The target was a DUF4928 domain-containing protein from Pseudomonadota.

Target sequence: MRIYMIDRNIVSKISSDFKNCRSEDKNLIKSLDTKGSAISLLLANIEGRLGAPQDMGQASFGMLAEGEMVKGFFKKARVDTDFFEVFNNLASWGITSHQSDSFLKHSEVVAYLQDTLHQPRSLAQAKEIREDIFNFVSNRGLEIGHPIVLCGLATLYGNQNARGVLKPKEPKENDLKRDARIYNALADLMVIVNLSELIDGSRRTGMNMKIHFETIDRPLRGFIREFGLLGVARSRLALVNDSTITLGFNMSLFPKLIGAEAEEFMKWINTKKRQT

Starting sequence of the 72-residue minibinder: SERKKRLEKRAENLPADFYFYLARLAQLFLEIKDNDGDDEYLKELEKQFDEPMEMLLETKKQIQETFKEIAQ

Backbone model:
Amino acid sequence: MRIYMIDRNIVSKISSDFKNCRSEDKNLIKSLDTKGSAISLLLANIEGRLGAPQDMGQASFGMLAEGEMVKGFFKKARVDTDFFEVFNNLASWGITSHQSDSFLKHSEVVAYLQDTLHQPRSLAQAKEIREDIFNFVSNRGLEIGHPIVLCGLATLYGNQNARGVLKPKEPKENDLKRDARIYNALADLMVIVNLSELIDGSRRTGMNMKIHFETIDRPLRGFIREFGLLGVARSRLALVNDSTITLGFNMSLFPKLIGAEAEEFMKWINTKKRQT
Amino acid sequence: SERKKRLEKRAENLPADFYFYLARLAQLFLEIKDNDGDDEYLKELEKQFDEPMEMLLETKKQIQETFKEIAQ
């Protein structure tokens, strides 16, 4: 059985207005509905509401509500809604025990990156800016190898998928969409954290669970695939502070870094990983 | 703080392990429910369910113990 982890973007399209979504999005979602496939709501359930801590009752209600949104949509594929009904206590305990209070600090970093990276930079400017990025994120408890920071560094060095996830924009007074833009970027980046931990768990336990992730968000899908390693993650006590996760990456994540520039960058980032 | 660092090192994979075992159990649960008459395969699936369930419960216990020690 093949498991597809889906995000809330897919759940939302299924529950609200599937008929009117783009043909490409419809085709992707329909392609999941095959015999021998399972659809998992685990990543959507883990995401919860960023910055809004839940008790077990709220987590339980949220899981069941998301299950009802997708119930009956998939005709051939199985959905793990019954599992989350039967094992609701363990799942709710996991969600409430793994909650982080880092939302405000993570949001400040995302906002800083959006403001800083809205225009292209030369390689010389990028060297100055990446030092500023390191200092800003370290002061907020993020390691240089955290997906939020890697998304910023990838954007700085010309990665268009990372840019699409980050959504940088010139700062303006009275920007009514700023908070939503920050939240949506942060939510997408936290999917990468959660997915990487599941893939790493499959490798470390030797259970070799095949984990597939699907989203209709093209920049997010592309950015996740450009890591090329998904699940080479190191996490310190994520239950208390999910800011300490560090991901492995391919140098393709940084299109502007070739030859000697790539070697210099790798020395720089490895030095910074040891400082945090 | 050195005690806190040691406890954090001990526990660094526990949250990821918990979610992984939960994901594995969800997969096996669906395969067991979807089995339609191969009794030997069903017995194999039911055997495979026991290990990740035991590991999930042990992981939960270790998370709880680690939090108690950090709070001291």
């Amino acid at each position: 059985m093949r498991i597809y982890m889906i995000d809330r973007n897919i759940v939302s399209k299924i529950s609200s207005d599937f008929k009117n979504c783009r043909s490409e999005d419809k085709n992707l979602i329909k392609s999941l509905d095959t015999k021998g496939s399972a659809i998992s709501l685990l990543l959507a359930n883990i995401e919860g509401r960023l910055g809004a801590p839940q008790d077990m009752g709220q987590a339980s209600f949220g899981m069941l509500a998301e299950g009802e949104m997708v119930k009956g949509f998939f005709k051939k594929a199985r959905v793990d809604t019954d599992f989350f009904e039967v094992f609701n206590n363990l799942a709710s305990w996991g969600i409430t025990s793994h909650q982080s209070d880092s939302f405000l600090k993570h949001s400040e970093v995302v906002a800083y990156l959006q403001d800083t990276l809205h225009q292209p930079r030369s390689l010389a400017q990028a060297k100055e800016i990446r030092e500023d990025i390191f200092n800003f994120v370290s002061n907020r408890g993020l390691e240089i190898g955290h997906p939020i920071v890697l998304c910023g560094l990838a954007t700085l060095y010309g990665n268009q998928n990372a840019r699409g996830v980050l959504k940088p924009k010139e700062p303006k007074e009275n920007d009514l969409k700023r908070d939503a833009r920050i939240y949506n970027a942060l939510a997408d980046l936290m999917v990468i954290v959660n997915l990487s931990e599941l893939i790493d768990g499959s490798r470390r336990t030797g259970m070799n669970m095949k984990i597939h992730f699907e989203t209709i968000d093209r920049p997010l899908r592309g950015f996740i695939r450009e890591f090329g390693l998904l699940g080479v993650a190191r996490s310190r006590l994520a239950l208390v502070n999910d800011s300490t996760i560090t991901l492995g990456f391919n140098m393709s994540l940084f299109p502007k870094l070739i030859g000697a520039e790539a070697e210099e960058f790798m020395k720089w980032i490895n030095t910074k990983k040891r400082q945090t | 703080s050195e005690r806190k660092k040691r406890l954090e090192k001990r526990a660094e994979n526990l949250p990821a392990d918990f979610y992984f075992y939960l994901a594995r159990l969800a997969q096996l649960f669906l395969e067991i429910k979807d089995n339609d008459g191969d009794d030997e395969y069903l017995k194999e699936l039911e055997k495979q369910f026991d290990e990740p369930m035991e590991m999930l419960l042990e992981t939960k216990k270790q998370i709880q113990e680690t939090f108690k020690e950090i709070a001291q």

All structures and binding outcomes described here were predicted by computation, and none was measured.

The first step made the change Leu22Pro in the starting design, which served as the template, meaning the best design so far. The variant was predicted to bind far more weakly and was set aside. Leu22, in the binder's first helix, had rested against target Phe83 and Ala91, whereas the proline variant could not be placed reliably on the target. Proline lacks the backbone amide hydrogen that a helix needs, so it probably distorted the helix as well as removing a hydrophobic contact.

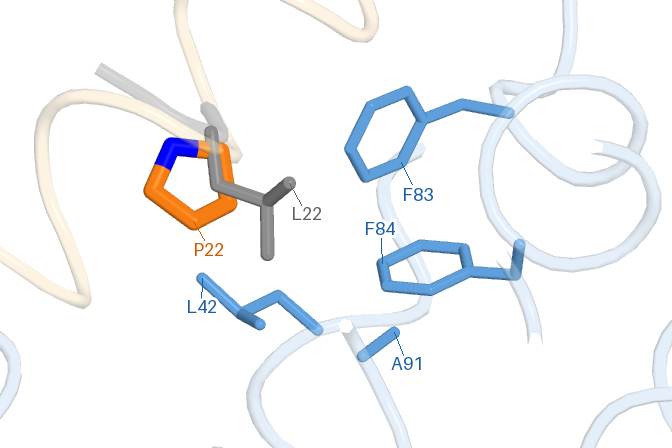
Leu22Pro is shown with the old side chain in gray, the new one in orange, and target Leu42, Phe83, Phe84 and Ala91 in blue. Only one of the repeated predictions is pictured each time, with dashes for its possible hydrogen bonds; the text counts only contacts that most of the models share.

Ala16Asn, also in the first helix, was predicted to be deleterious and was not kept. Both side chains lay against target Glu197. Elsewhere, binder Leu30 and Lys33 gained contacts, while binder Glu8, Asn13 and Phe67 parted from target Leu237, Arg204 and Leu239, respectively. The larger residue may have shifted the binder a little, but its own contact offered no explanation.

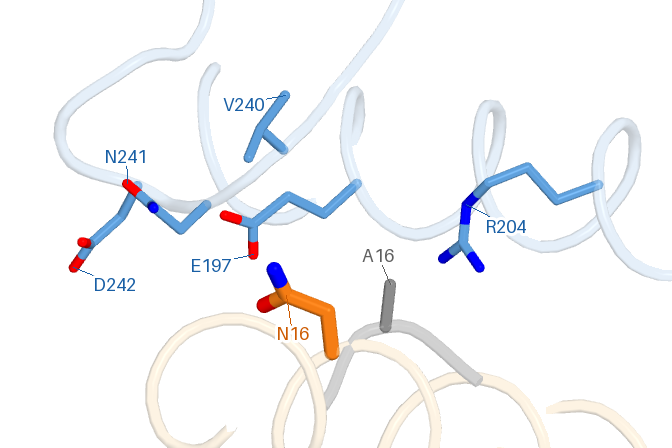
Ala16Asn is shown near target Glu197, Arg204 and Val240.

Step three introduced Gln27Arg farther along that helix. It was expected to reduce affinity greatly, so the template stayed as it was. Gln27 had lain against the nonpolar side chains of target Ile3 and Met209, and with arginine no dependable model of the complex emerged. A longer, positively charged side chain was probably hard to accommodate against this patch.

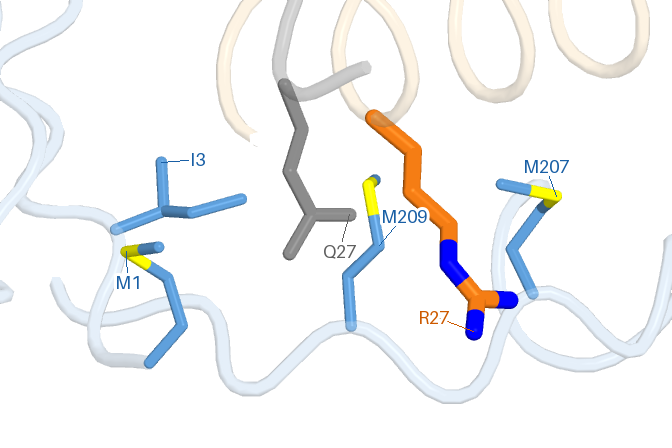
Gln27Arg appears with target Met1, Ile3, Met207 and Met209.

Tyr19Gln was predicted to be neutral, and the template retained tyrosine. From the first helix, Tyr19 had touched target Ile46, Gly94 and His98, forming hydrogen bonds to His98 and the Gly94 backbone. Glutamine preserved only the contact with Ile46, although binder Leu22 and Ala23 now reached target Leu42. Either the hydrogen bonds contributed little or the new packing made up for them.

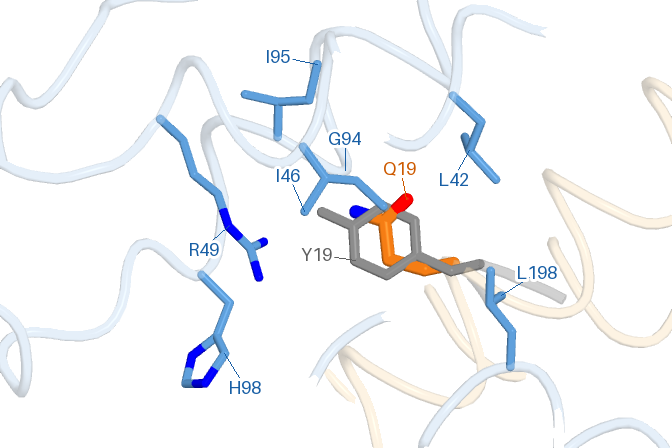
Tyr19Gln is drawn among target residues including Ile46, Gly94 and His98.

In the second helix, Glu51Pro was expected to leave affinity about the same and was not adopted. Glu51 had touched target Met207, while proline found no lasting partner. Binder Glu8, Asn13 and Phe67 lost the same contacts as with Ala16Asn, this time without a penalty, which suggested that those losses alone did not explain the earlier result.

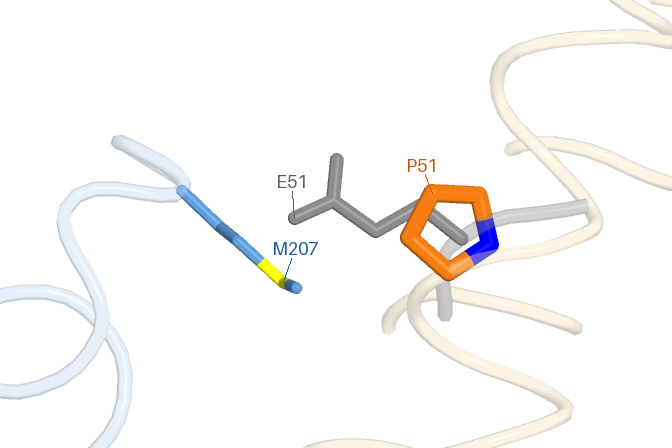
Glu51Pro is shown beside target Met207.

With Gln27Lys, the design was predicted to bind much more weakly, and glutamine was retained. The packing of Gln27 against target Ile3 and Met209 again gave way to a complex too uncertain to interpret. The agreement between lysine and arginine pointed to a shared cause, plausibly the cost of drawing a positive charge out of water and onto a nonpolar surface.

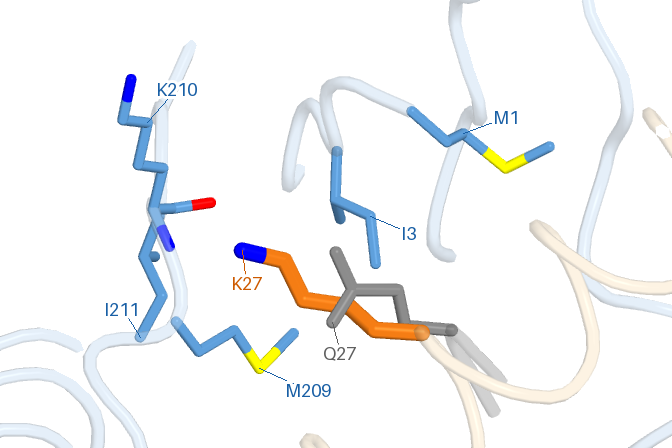
Gln27Lys is laid onto the template's pose, near target Met1, Ile3 and Met209.

Step seven, Phe67Arg, was predicted to be beneficial, and this variant became the template. Near the end of the second helix, Phe67 had leaned on target Leu239. Arginine instead formed a salt bridge with target Asp101 and a hydrogen bond to the backbone of target Ser97. Among other shifts, binder Phe20 and Leu22 picked up target Leu198 and Leu42, respectively, while binder Phe18 left target His98. The gain probably arose because a long, positively charged side chain could reach polar partners here, unlike at binder position 27.

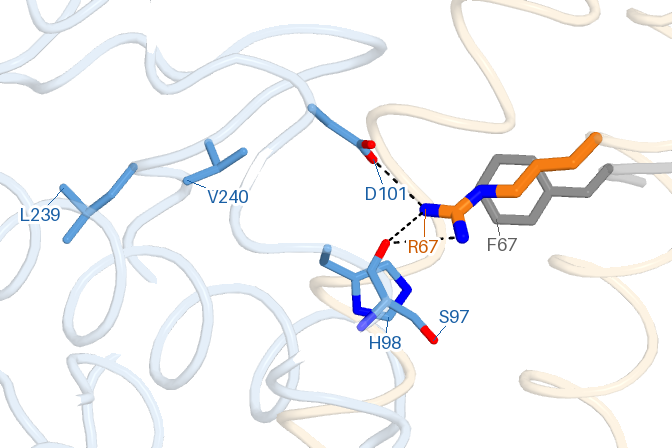
Phe67Arg appears with target Ser97, His98, Asp101 and Leu239.

Ala16Asn was then made in the template carrying Arg67, where it was predicted to be neutral and was not carried forward. Asparagine again touched target Glu197, as alanine did, and the only loss was the packing of binder Tyr19 against target Gly94. The effect of this change thus seemed to depend on the surrounding sequence, although it offered no advantage in either setting.

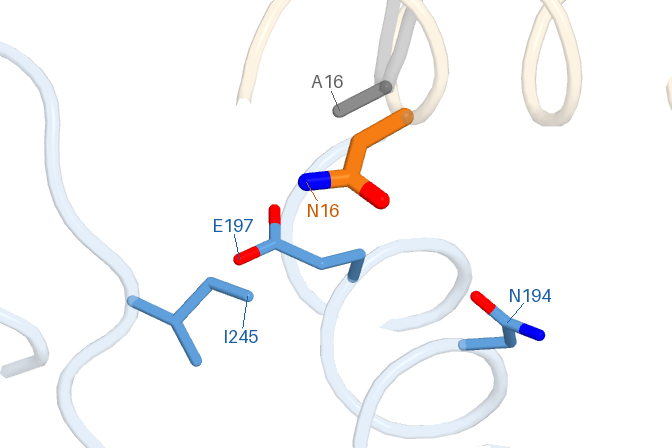
Ala16Asn is shown near target Asn194, Glu197 and Ile245.

The next change, Phe49Ala, had no appreciable effect on predicted affinity, and the template was unaltered. Phe49, in the second helix, had met the ring of target Phe87, a contact that the short alanine could not maintain. Binder Phe29 and Met53 had also bordered that ring in the starting design, so they may have covered it well enough.

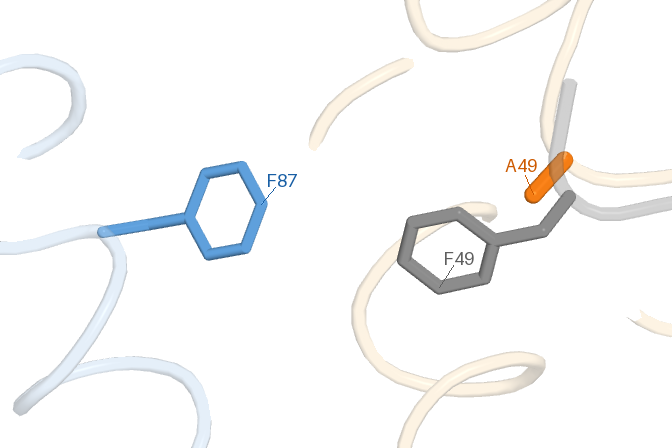
Phe49Ala is drawn beside target Phe87.

Leu22Lys was predicted to be strongly deleterious and was discarded. In this template, Leu22 sat among target Leu42, Phe83 and Ala91, but the lysine variant had no trustworthy bound arrangement. Unlike proline, lysine is comfortable in a helix, so backbone distortion was unlikely to account for both results. Together they suggested that this site required a hydrophobic side chain.

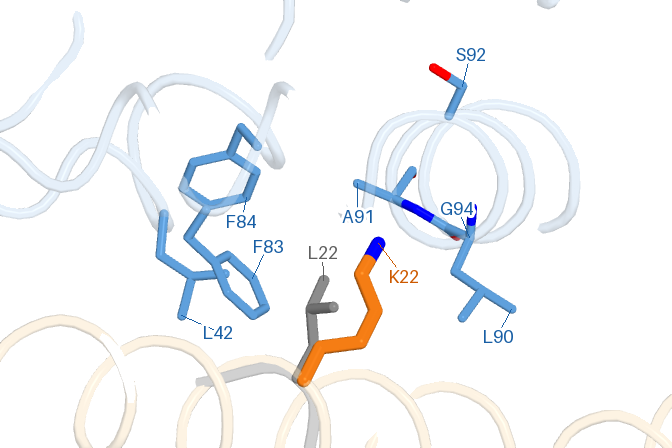
Leu22Lys is laid onto the template's pose, among target residues including Leu42, Phe83 and Ala91.

Step eleven made the change Arg67Lys, which was expected to leave affinity essentially unchanged, so arginine stayed. Lysine kept the hydrogen bond to the backbone of target Ser97 but lost the salt bridge with target Asp101. That bridge therefore appeared dispensable. The advantage over phenylalanine more likely came from what arginine and lysine share: length, positive charge and the ability to donate hydrogen bonds.

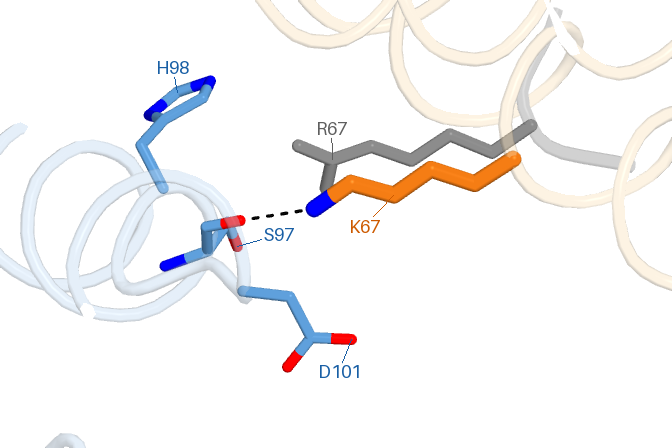
Arg67Lys appears with target Ser97, His98 and Asp101.

Ala23Trp, in the first helix, was predicted to be neutral and was not kept. Alanine had touched target Leu42 and Met209, and tryptophan extended this to target Ile3, Met5, Leu198, Met207 and Ile211. However, binder Asp17 lost its salt bridge with target Arg204, and binder Tyr19 and Phe20 gave up some packing. The bulky ring may have gained its hydrophobic surroundings at the expense of its neighbors, leaving no net benefit.

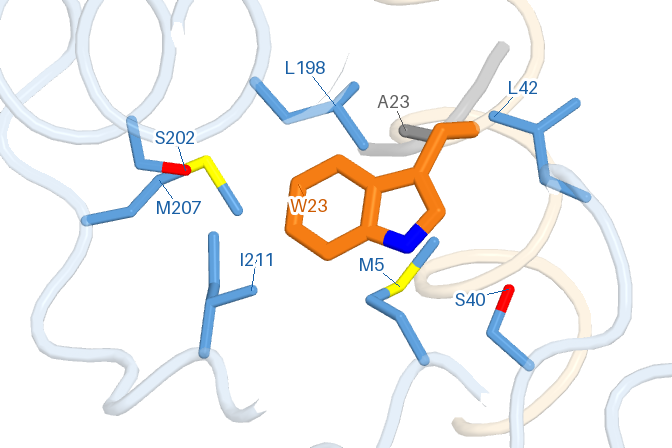
Ala23Trp is shown among target residues including Met5, Leu42, Leu198 and Ile211.

Pro52Trp, in the second helix, was expected to enhance affinity, and it joined Arg67 in the template. Proline had touched target Met207, whereas tryptophan covered both Met207 and target Thr205. The first helix also adjusted: binder Tyr19 exchanged target Gly94 for Asn194, and binder Ala26 and Gln27 reached target Asp80 and Met1, respectively. The broad indole ring probably buried more surface, and removing proline may have steadied the helix, but this step could not separate the two effects.

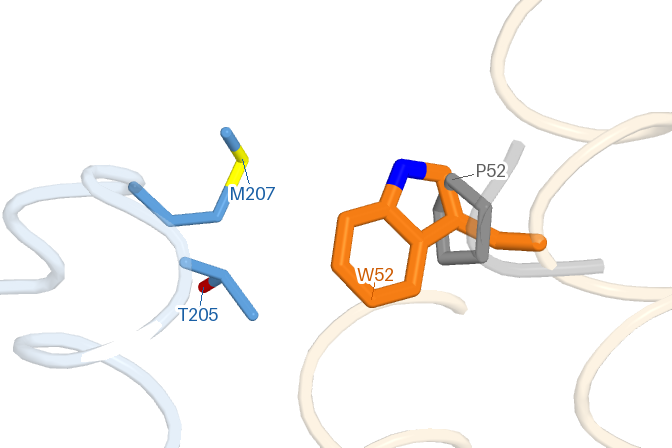
Pro52Trp is drawn beside target Thr205 and Met207.

The charge reversal Glu46Lys was predicted to be neutral, and the template kept glutamate. Neither residue made a persistent contact with the target from this position in the second helix, which probably explained the tolerance. A salt bridge between binder Glu12 and target Lys105 disappeared at no evident cost.

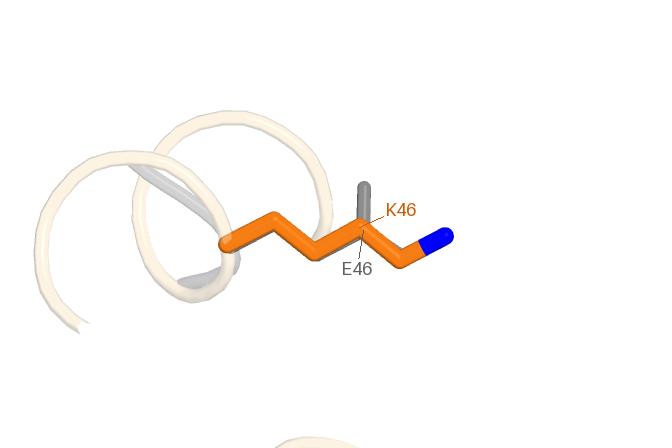
Glu46Lys is shown with no target residue near enough to be drawn.

With Pro15Tyr, the design was predicted to bind more tightly, and it became the template. Pro15, in the first helix, had touched only target His98. Tyrosine lay against target Ser97, His98 and Asp101, with hydrogen bonds to Asp101 and to the backbones of Ser97 and His98. Nearby, binder Glu8 and Lys9 formed salt bridges with target Lys105 and Glu143, respectively, while binder Glu12 traded Lys105 for a hydrogen bond to His98. A ring tipped with a hydroxyl group seemed well suited to this polar patch, although replacing proline may also have helped the helix.

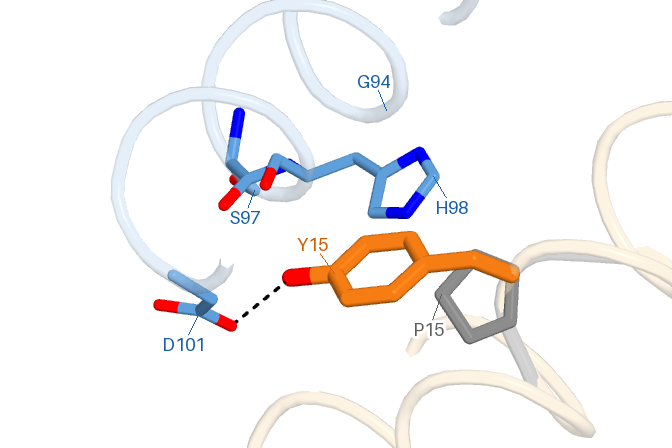
Pro15Tyr appears with target Gly94, Ser97, His98 and Asp101.

The best design overall was Pro15Tyr + Pro52Trp + Phe67Arg. It was predicted to bind far more tightly than the starting design, and its interface was modelled with confidence.

Final sequence: SERKKRLEKRAENLYADFYFYLARLAQLFLEIKDNDGDDEYLKELEKQFDEWMEMLLETKKQIQETRKEIAQ

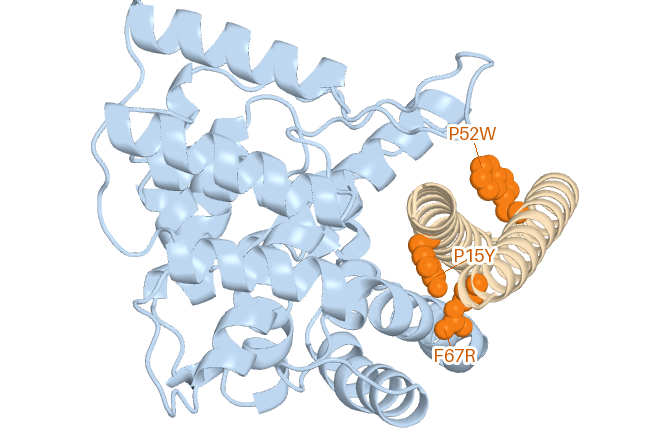
The whole final complex is shown with the target in pale blue, the binder in pale orange, and the side chains that differ from the start as orange spheres.

Taken together, the predictions favored a binder with a hydrophobic center and polar edges. The clearest preferences were for a nonpolar residue at binder position 22, where leucine met target Leu42, Phe83 and Ala91, and an uncharged one at position 27, where glutamine met target Ile3 and Met209. Binder Phe18, Phe20 and Phe29 extended the packing, and binder Asp17, Lys33 and Asp34 paired with target Arg204, Asp82 and Arg78, respectively, although none of these positions was varied.

The predicted gains came from tyrosine at binder position 15 and a long, positively charged residue at 67, both facing the target's Ser97 to Asp101 stretch, and from tryptophan at 52, against target Thr205 and Met207. Binder positions 19, 23, 46, 49 and 51 tolerated the changes tried without benefiting, and asparagine at 16 was at best neutral. Above all, the predictions favored avoiding proline or lysine at position 22 and a positive charge at position 27.